User: The target is PTS sugar transporter subunit IIA, from Streptomyces.
Target sequence: MGNHNGDQPRAGNHNGDQPRAASCGILVTGHGRFAGGLVGAIEVIMGPQDGLRAVDFPETDTAAQLRDNLTRGLAALEDHDSVVVFCDLRGGSPFNVMNELRGTRSGVEIVYGVNLPLLLAFISERDRGESVGALIRSAVEDGHSGLGRFEAPAQATTPSDGDDDWA
Starting binder, the first reference: MTRAEELIERVDELIDRFYREPDDERHMRLYRELMAIFRELLDGLPGQLTKQQRYFLQFLRWLVQSKAERRAAAQ
All structures and binding changes discussed here are computed predictions, and no measurement has confirmed them.

How would you rate I15K/F59W as a modification to the binder's binding?

Expert: Harmful, most likely, by a plain margin in the prediction. In the reference, I15 on helix 1 only grazes the target's R128, and K15 finds no steady partner. F59 on helix 3 lies against target L120 and A121; W59 keeps both and adds S124. Elsewhere, binder R20 loses its salt bridge with target E130, and F56 loses S124. One likely reason is charge: K15 puts a positive side chain near the positive R128. The prediction doesn't separate the two substitutions. The reference stays.

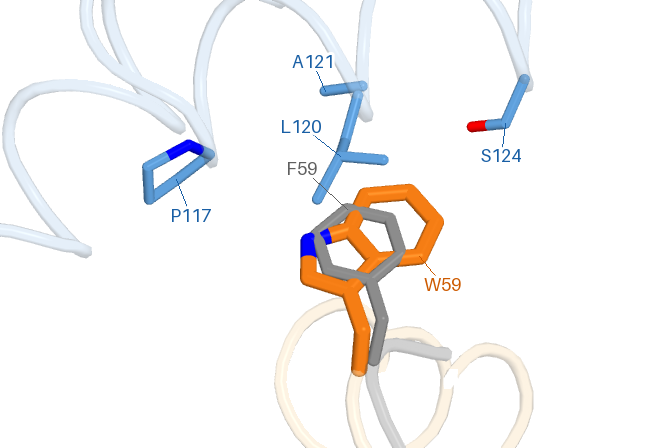
F59W in close-up, with the old side chain gray, the new one orange and target residues P117, L120, A121 and S124 blue. Dashes in these pictures mark polar contacts in a single prediction; a bond that most other predictions lack is treated as absent in the text.

User: How should the Q52N/F59I/K67W variant rank against the reference?

Expert: Far below it, by prediction. All three positions are on helix 3. Q52 covers target M46, F59 covers L120 and A121, and K67 forms salt bridges with E125 and D142 plus an H-bond to S138. The variant's pose is too uncertain to say what replaces these contacts. K67W probably hurts by removing a positive charge that faces two acidic residues, though the shares of the three changes can't be told apart. The reference is unchanged.

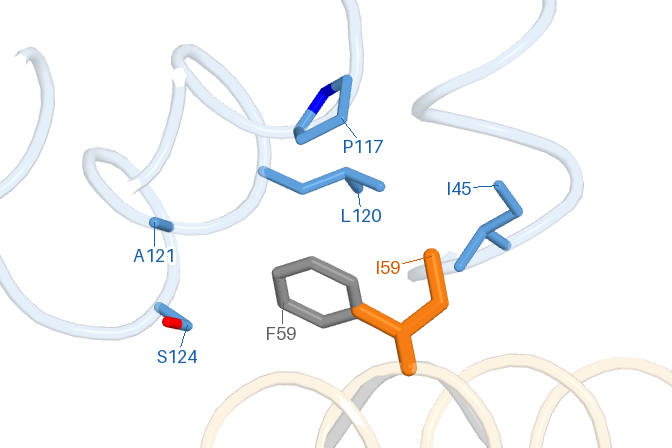
F59I laid onto the earlier design's pose, with target residues I45, P117, L120, A121 and S124.

User: What is the effect of Q52Y/F56V/L63K on binding?

Expert: Negative, and strongly so in the prediction. In the reference, Q52 rests on target M46, F56 reaches I45, M46 and S124, and L63 sits against A121 and D142. No reliable placement emerges for the new side chains. F56V plausibly costs hydrophobic contact, since valine is much smaller than phenylalanine, but Q52Y and L63K may contribute as well. The reference carries on as before.

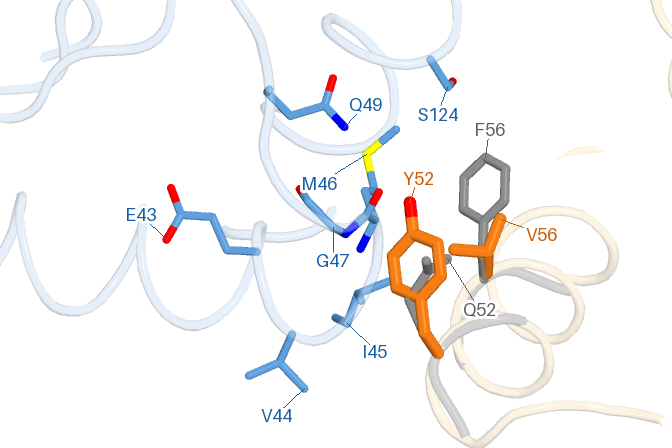
Q52Y and F56V laid onto the earlier design's pose, with target residues E43, V44, I45, M46, G47, Q49 and S124.

User: Is binding impaired by Y19P/Q52R/K67N?

Expert: Yes, severely, according to the prediction. Y19 on helix 1 lies against target E125 and R128, Q52 against M46, and K67 holds E125, D142 and S138. The variant's own contacts can't be read with confidence. Proline commonly disrupts a helix, so Y19P is a likely contributor; K67N also gives up a charge facing two acids. Nothing here isolates either one. The reference stays put.

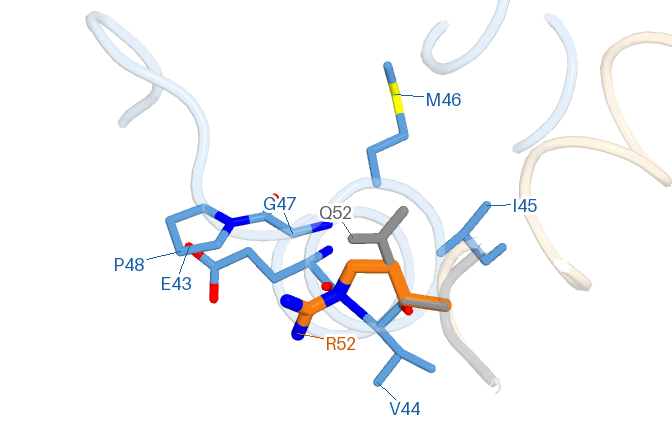
Q52R laid onto the earlier design's pose, with target residues E43, V44, I45, M46, G47 and P48.

User: Does F59Y/S66K/A72S favour binding or disfavour it?

Expert: It disfavours it, with a large predicted loss. F59 sits on target L120 and A121, while S66, further along helix 3, makes an H-bond to S145. A72 has no steady target contact. The modelled pose is too unsure to show what Y59, K66 and S72 do. Tyrosine's added hydroxyl may suit the nonpolar surface at L120 and A121 poorly, but S66K could matter equally. The variant is not carried forward.

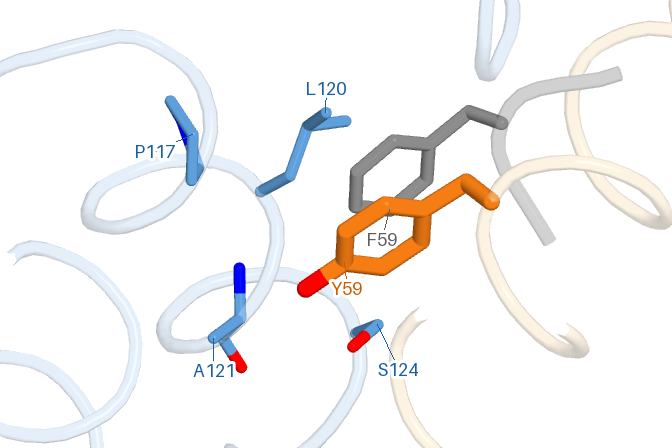
F59Y in close-up, with target residues P117, L120, A121 and S124.

User: Then how would you rate F59Y/Q65K?

Expert: Harmful, most likely, and again by a large predicted margin. Here the contacts can be read. Y59 still lies against target L120 and gains an H-bond to the backbone of A121, but no longer covers A121 as F59 does. Q65 merely brushes target A167, whereas K65 forms a salt bridge with D164. R20 loses its salt bridge with E130. Two new polar contacts accompany a worse prediction, so the contact list alone doesn't explain the size of the drop. The reference holds.

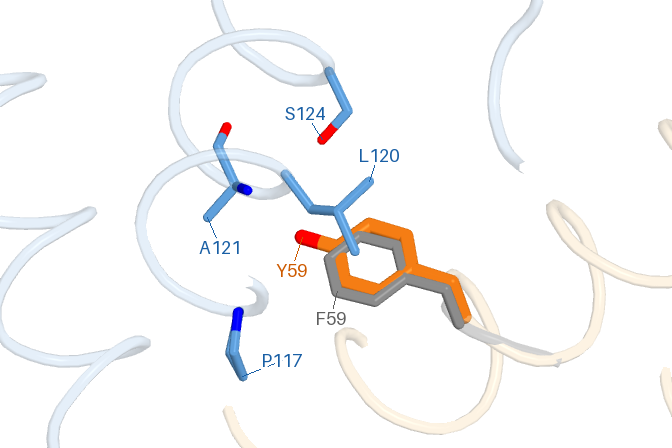
F59Y in the variant that also carries Q65K, with target residues P117, L120, A121 and S124.

User: Where should R20Q/F59Y rank against the reference?

Expert: Far below it, the prediction says. R20 on helix 1 makes an H-bond to the backbone of target R128 and a salt bridge with E130; F59 has its usual place on L120 and A121. The new contacts are unresolved. Glutamine is uncharged, so Q20 cannot keep the salt bridge, which may be part of the loss. F59Y is present too, so the blame stays shared. The reference is kept.

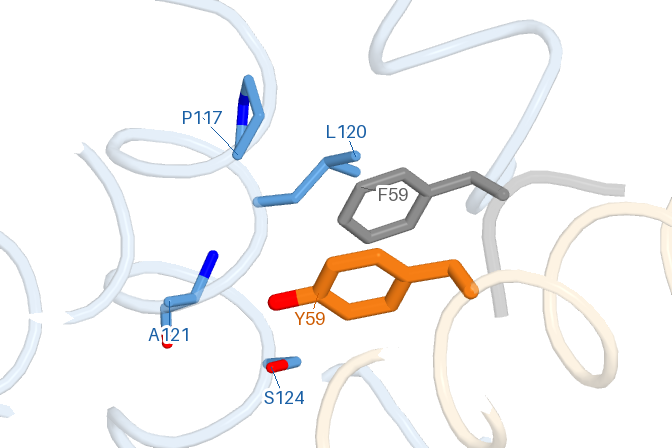
F59Y in the variant that also carries R20Q, with target residues P117, L120, A121 and S124.

User: What does D16E/R20F do to binding?

Expert: Negative: a plain predicted loss. Both positions are on helix 1. D16 has a salt bridge with target R128, but E16 finds no steady contact, despite having the same charge. R20 bonds to R128's backbone and pairs with E130, while F20 only skims those two residues. The likely cost is polar and charged contact that phenylalanine cannot replace, though D16E may add to it. The reference remains.

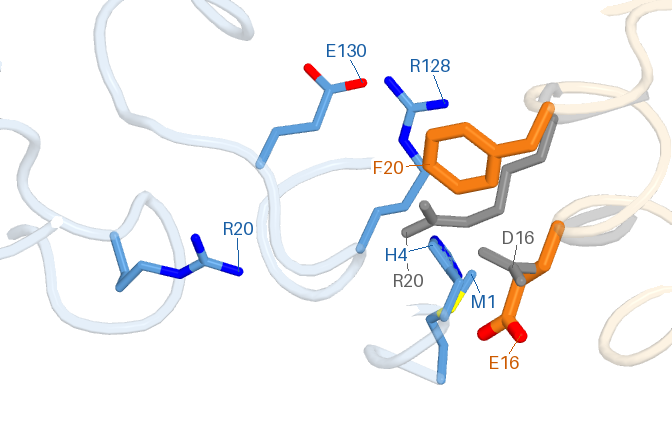
R20F and D16E in close-up, with the target's own M1, H4, R20, R128 and E130.

User: Is binding impaired by Y19N/K67R?

Expert: No, it's predicted to be enhanced, by a plain margin. Y19 lies against target E125 and R128; N19 instead makes an H-bond to E125. K67 has salt bridges with E125 and D142 and an H-bond to S138. R67 keeps both salt bridges but not the H-bond. The retained positive charge plausibly suits this acidic patch, and N19 adds a polar contact there, but the gain belongs to the pair. This variant becomes the new reference, with N19 and R67.

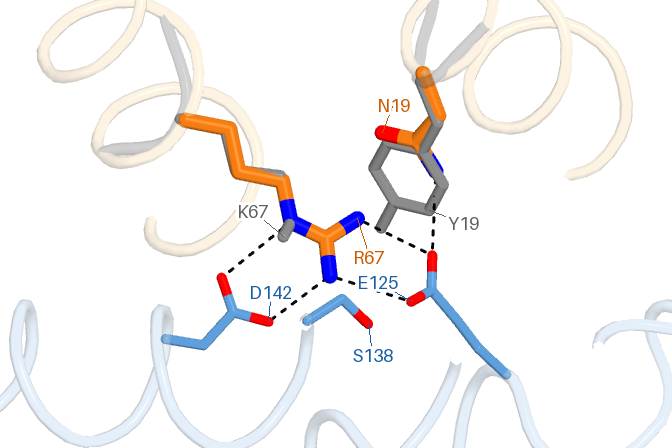
K67R and Y19N, with the old binder laid onto the new pose and target residues E125, S138 and D142.

User: From that reference, does R20K/F56M/F59D favour binding?

Expert: No, it disfavours it, with a large predicted loss. R20 now has a salt bridge with target E130, F56 covers I45, M46 and S124, and F59 covers L120 and A121. The replacements have no dependable placement. F59D is a likely culprit, because it puts a negative charge against a nonpolar surface, but R20K and F56M aren't tested separately here. The reference keeps N19 and R67.

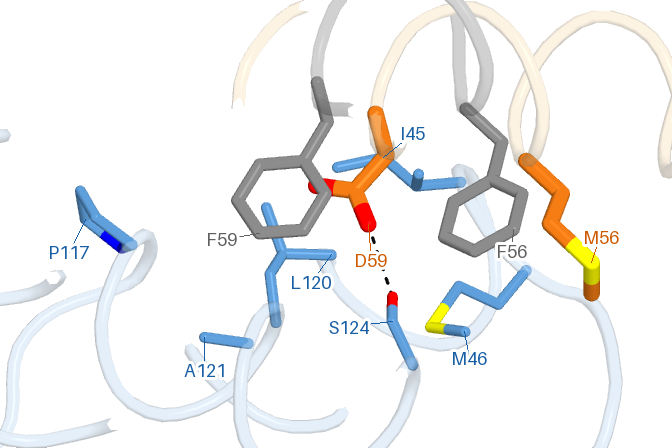
F59D and F56M in close-up, with target residues I45, M46, P117, L120, A121 and S124.

User: How would you rate D16N/N19Q/Q65L?

Expert: Harmful, most likely, to a plain degree. The contacts hardly move: residue 16 grazes target R128 before and after, Q19 keeps N19's H-bond to E125, and residue 65 has no steady contact either way. D16N does remove a negative charge beside the positive R128, which may weaken attraction, but the contacts themselves don't settle the cause. The reference is retained.

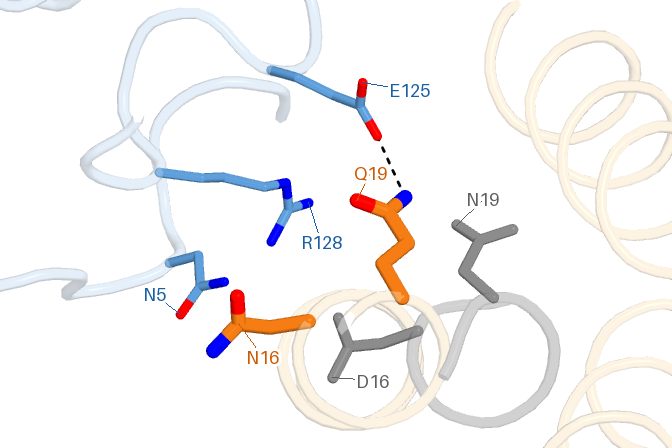
N19Q and D16N in close-up, with the target's N5, E125 and R128.

User: How should R20K/K51Q/L60Q rank?

Expert: Above the reference, by a plain predicted margin. K20 gives up the salt bridge with target E130 and only touches R128 lightly. Position 51 on helix 3 has no steady target contact with either residue, and Q60, also on helix 3, comes just within reach of R128 where L60 had nothing steady. Binder L63 additionally settles against E125. These small changes don't clearly explain the gain, and no single substitution can claim it. The reference now adds K20, Q51 and Q60 to N19 and R67.

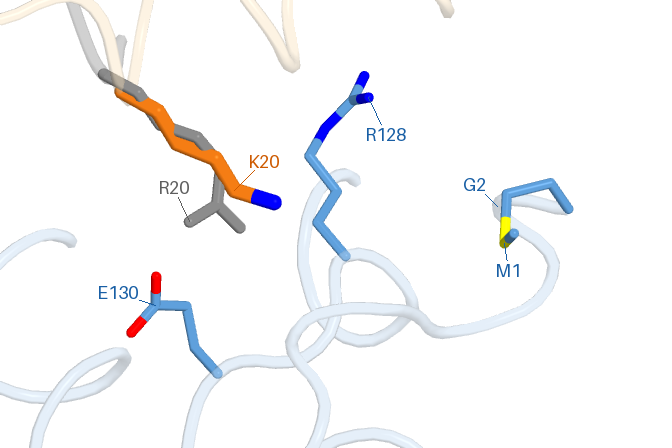
R20K in close-up, with target residues M1, G2, R128 and E130.

User: What is the effect of I15V/R70L?

Expert: Negative, as a plain predicted loss. V15 lies against target R128 just as I15 does. On helix 3, R70 rests on E141, pairs with D142 and makes an H-bond to S145; L70 keeps only the contact with E141. L63 also loses E125. The missing charge at position 70 is the likeliest reason, since leucine can't form a salt bridge, although I15V came with it. The reference doesn't change.

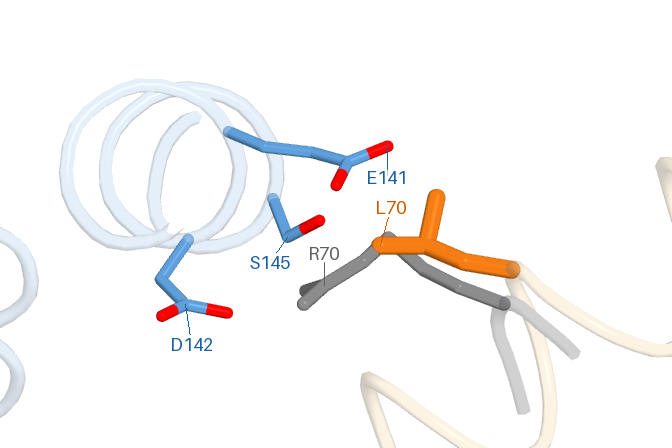
R70L in close-up, with target residues E141, D142 and S145.

User: Is binding impaired by E5D/R39D?

Expert: No, it's predicted to be preserved, about level with the reference. Position 5 on helix 1 and position 39 on helix 2 have no steady target contact before or after. That fits a neutral result, even though R39D reverses a charge. L63 loses its contact with E125, with no clear predicted penalty. With no gain to carry forward, the reference stays.

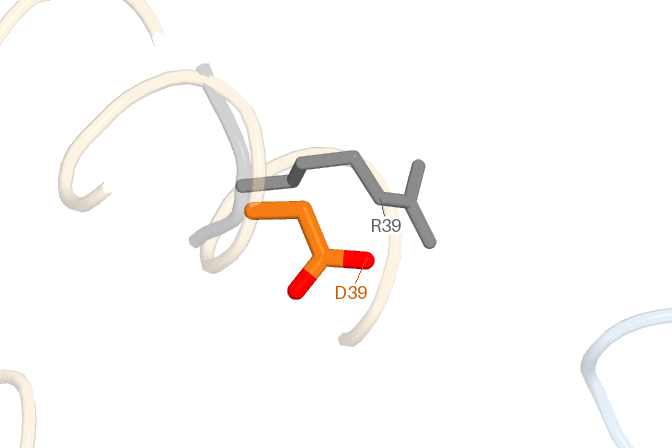
R39D in close-up, with no target residue near enough to be drawn.

User: And D16L/S66R: does it favour binding or disfavour it?

Expert: It disfavours it, by a plain predicted margin. L16 lies against target R128, which D16 only grazes. R66 lies against S145 but loses S66's H-bond to it. Elsewhere, L63 trades E125 for A121, and R70 gains a salt bridge with E141. The added contacts don't compensate in the prediction; losing D16's negative charge near R128 may be one reason, with S66R a possible contributor. The reference is kept.

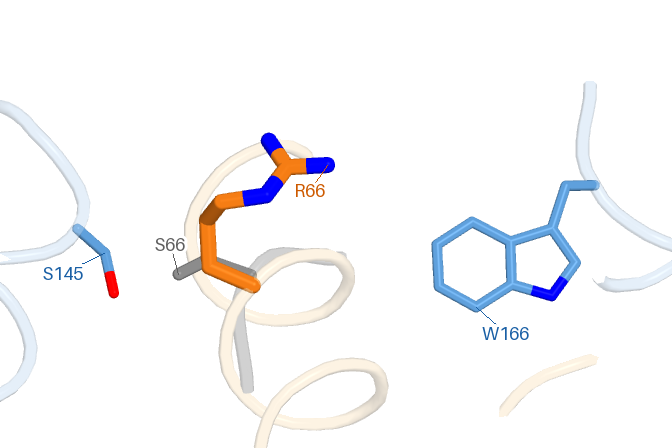
S66R in close-up, with target residues S145 and W166.

User: So which design stands best overall?

Expert: The reference that carries Y19N/R20K/K51Q/L60Q/K67R relative to the start. It is predicted to bind far better than the starting binder, and its modelled interface is confident.
Best design: MTRAEELIERVDELIDRFNKEPDDERHMRLYRELMAIFRELLDGLPGQLTQQQRYFLQFQRWLVQSRAERRAAAQ

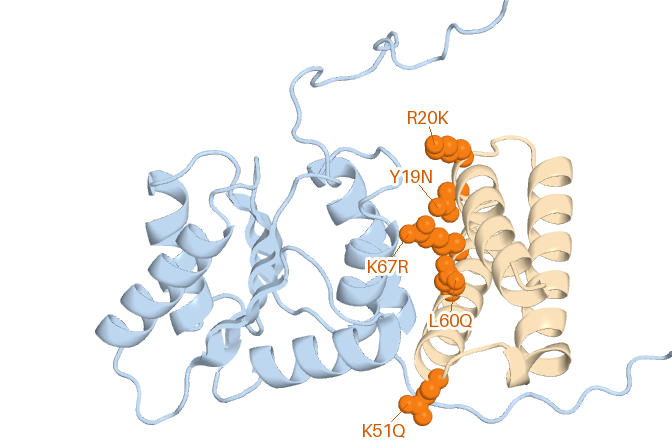
The whole complex, with the target pale blue, the binder pale orange, and side chains that differ from the start shown as orange spheres.

User: What does this target want from a binder?

Expert: The predictions favor a helix 3 with a nonpolar stretch and a charged end. Q52, Y55 and F56 cover target V44, I45 and M46, with F56 also reaching S124. F59 sits on L120 and A121, W62 on P117, S145 and G146, and L63 beside E125 and D142. Keep F59: W, I, Y and D all appear only in variants predicted to be worse, always alongside other changes. Q52 and F56 also look best left alone, with the same caveat. Y55 and W62 were never varied, so their importance is inferred from contacts.

Towards the end of that helix, the target's acidic E125, D142 and E141 call for positive side chains: R67, where lysine also pairs well, and R70. S66 suits S145 as a small polar partner; both larger, charged replacements came in losing variants.

On helix 1, D12 bonds to R128 through its backbone and pairs with it by charge, I15 lies against R128, and N19 reaches E125. An acidic residue at 16 seems worth keeping, though its contact is slight. K20 is acceptable in the best design, but its own effect is unresolved.

Avoid proline within helix 1, charge against the L120/A121 surface, and the loss of positive charge facing the acidic patch. Above all, don't judge by contact count alone: some variants gain contacts and are still predicted to bind less well.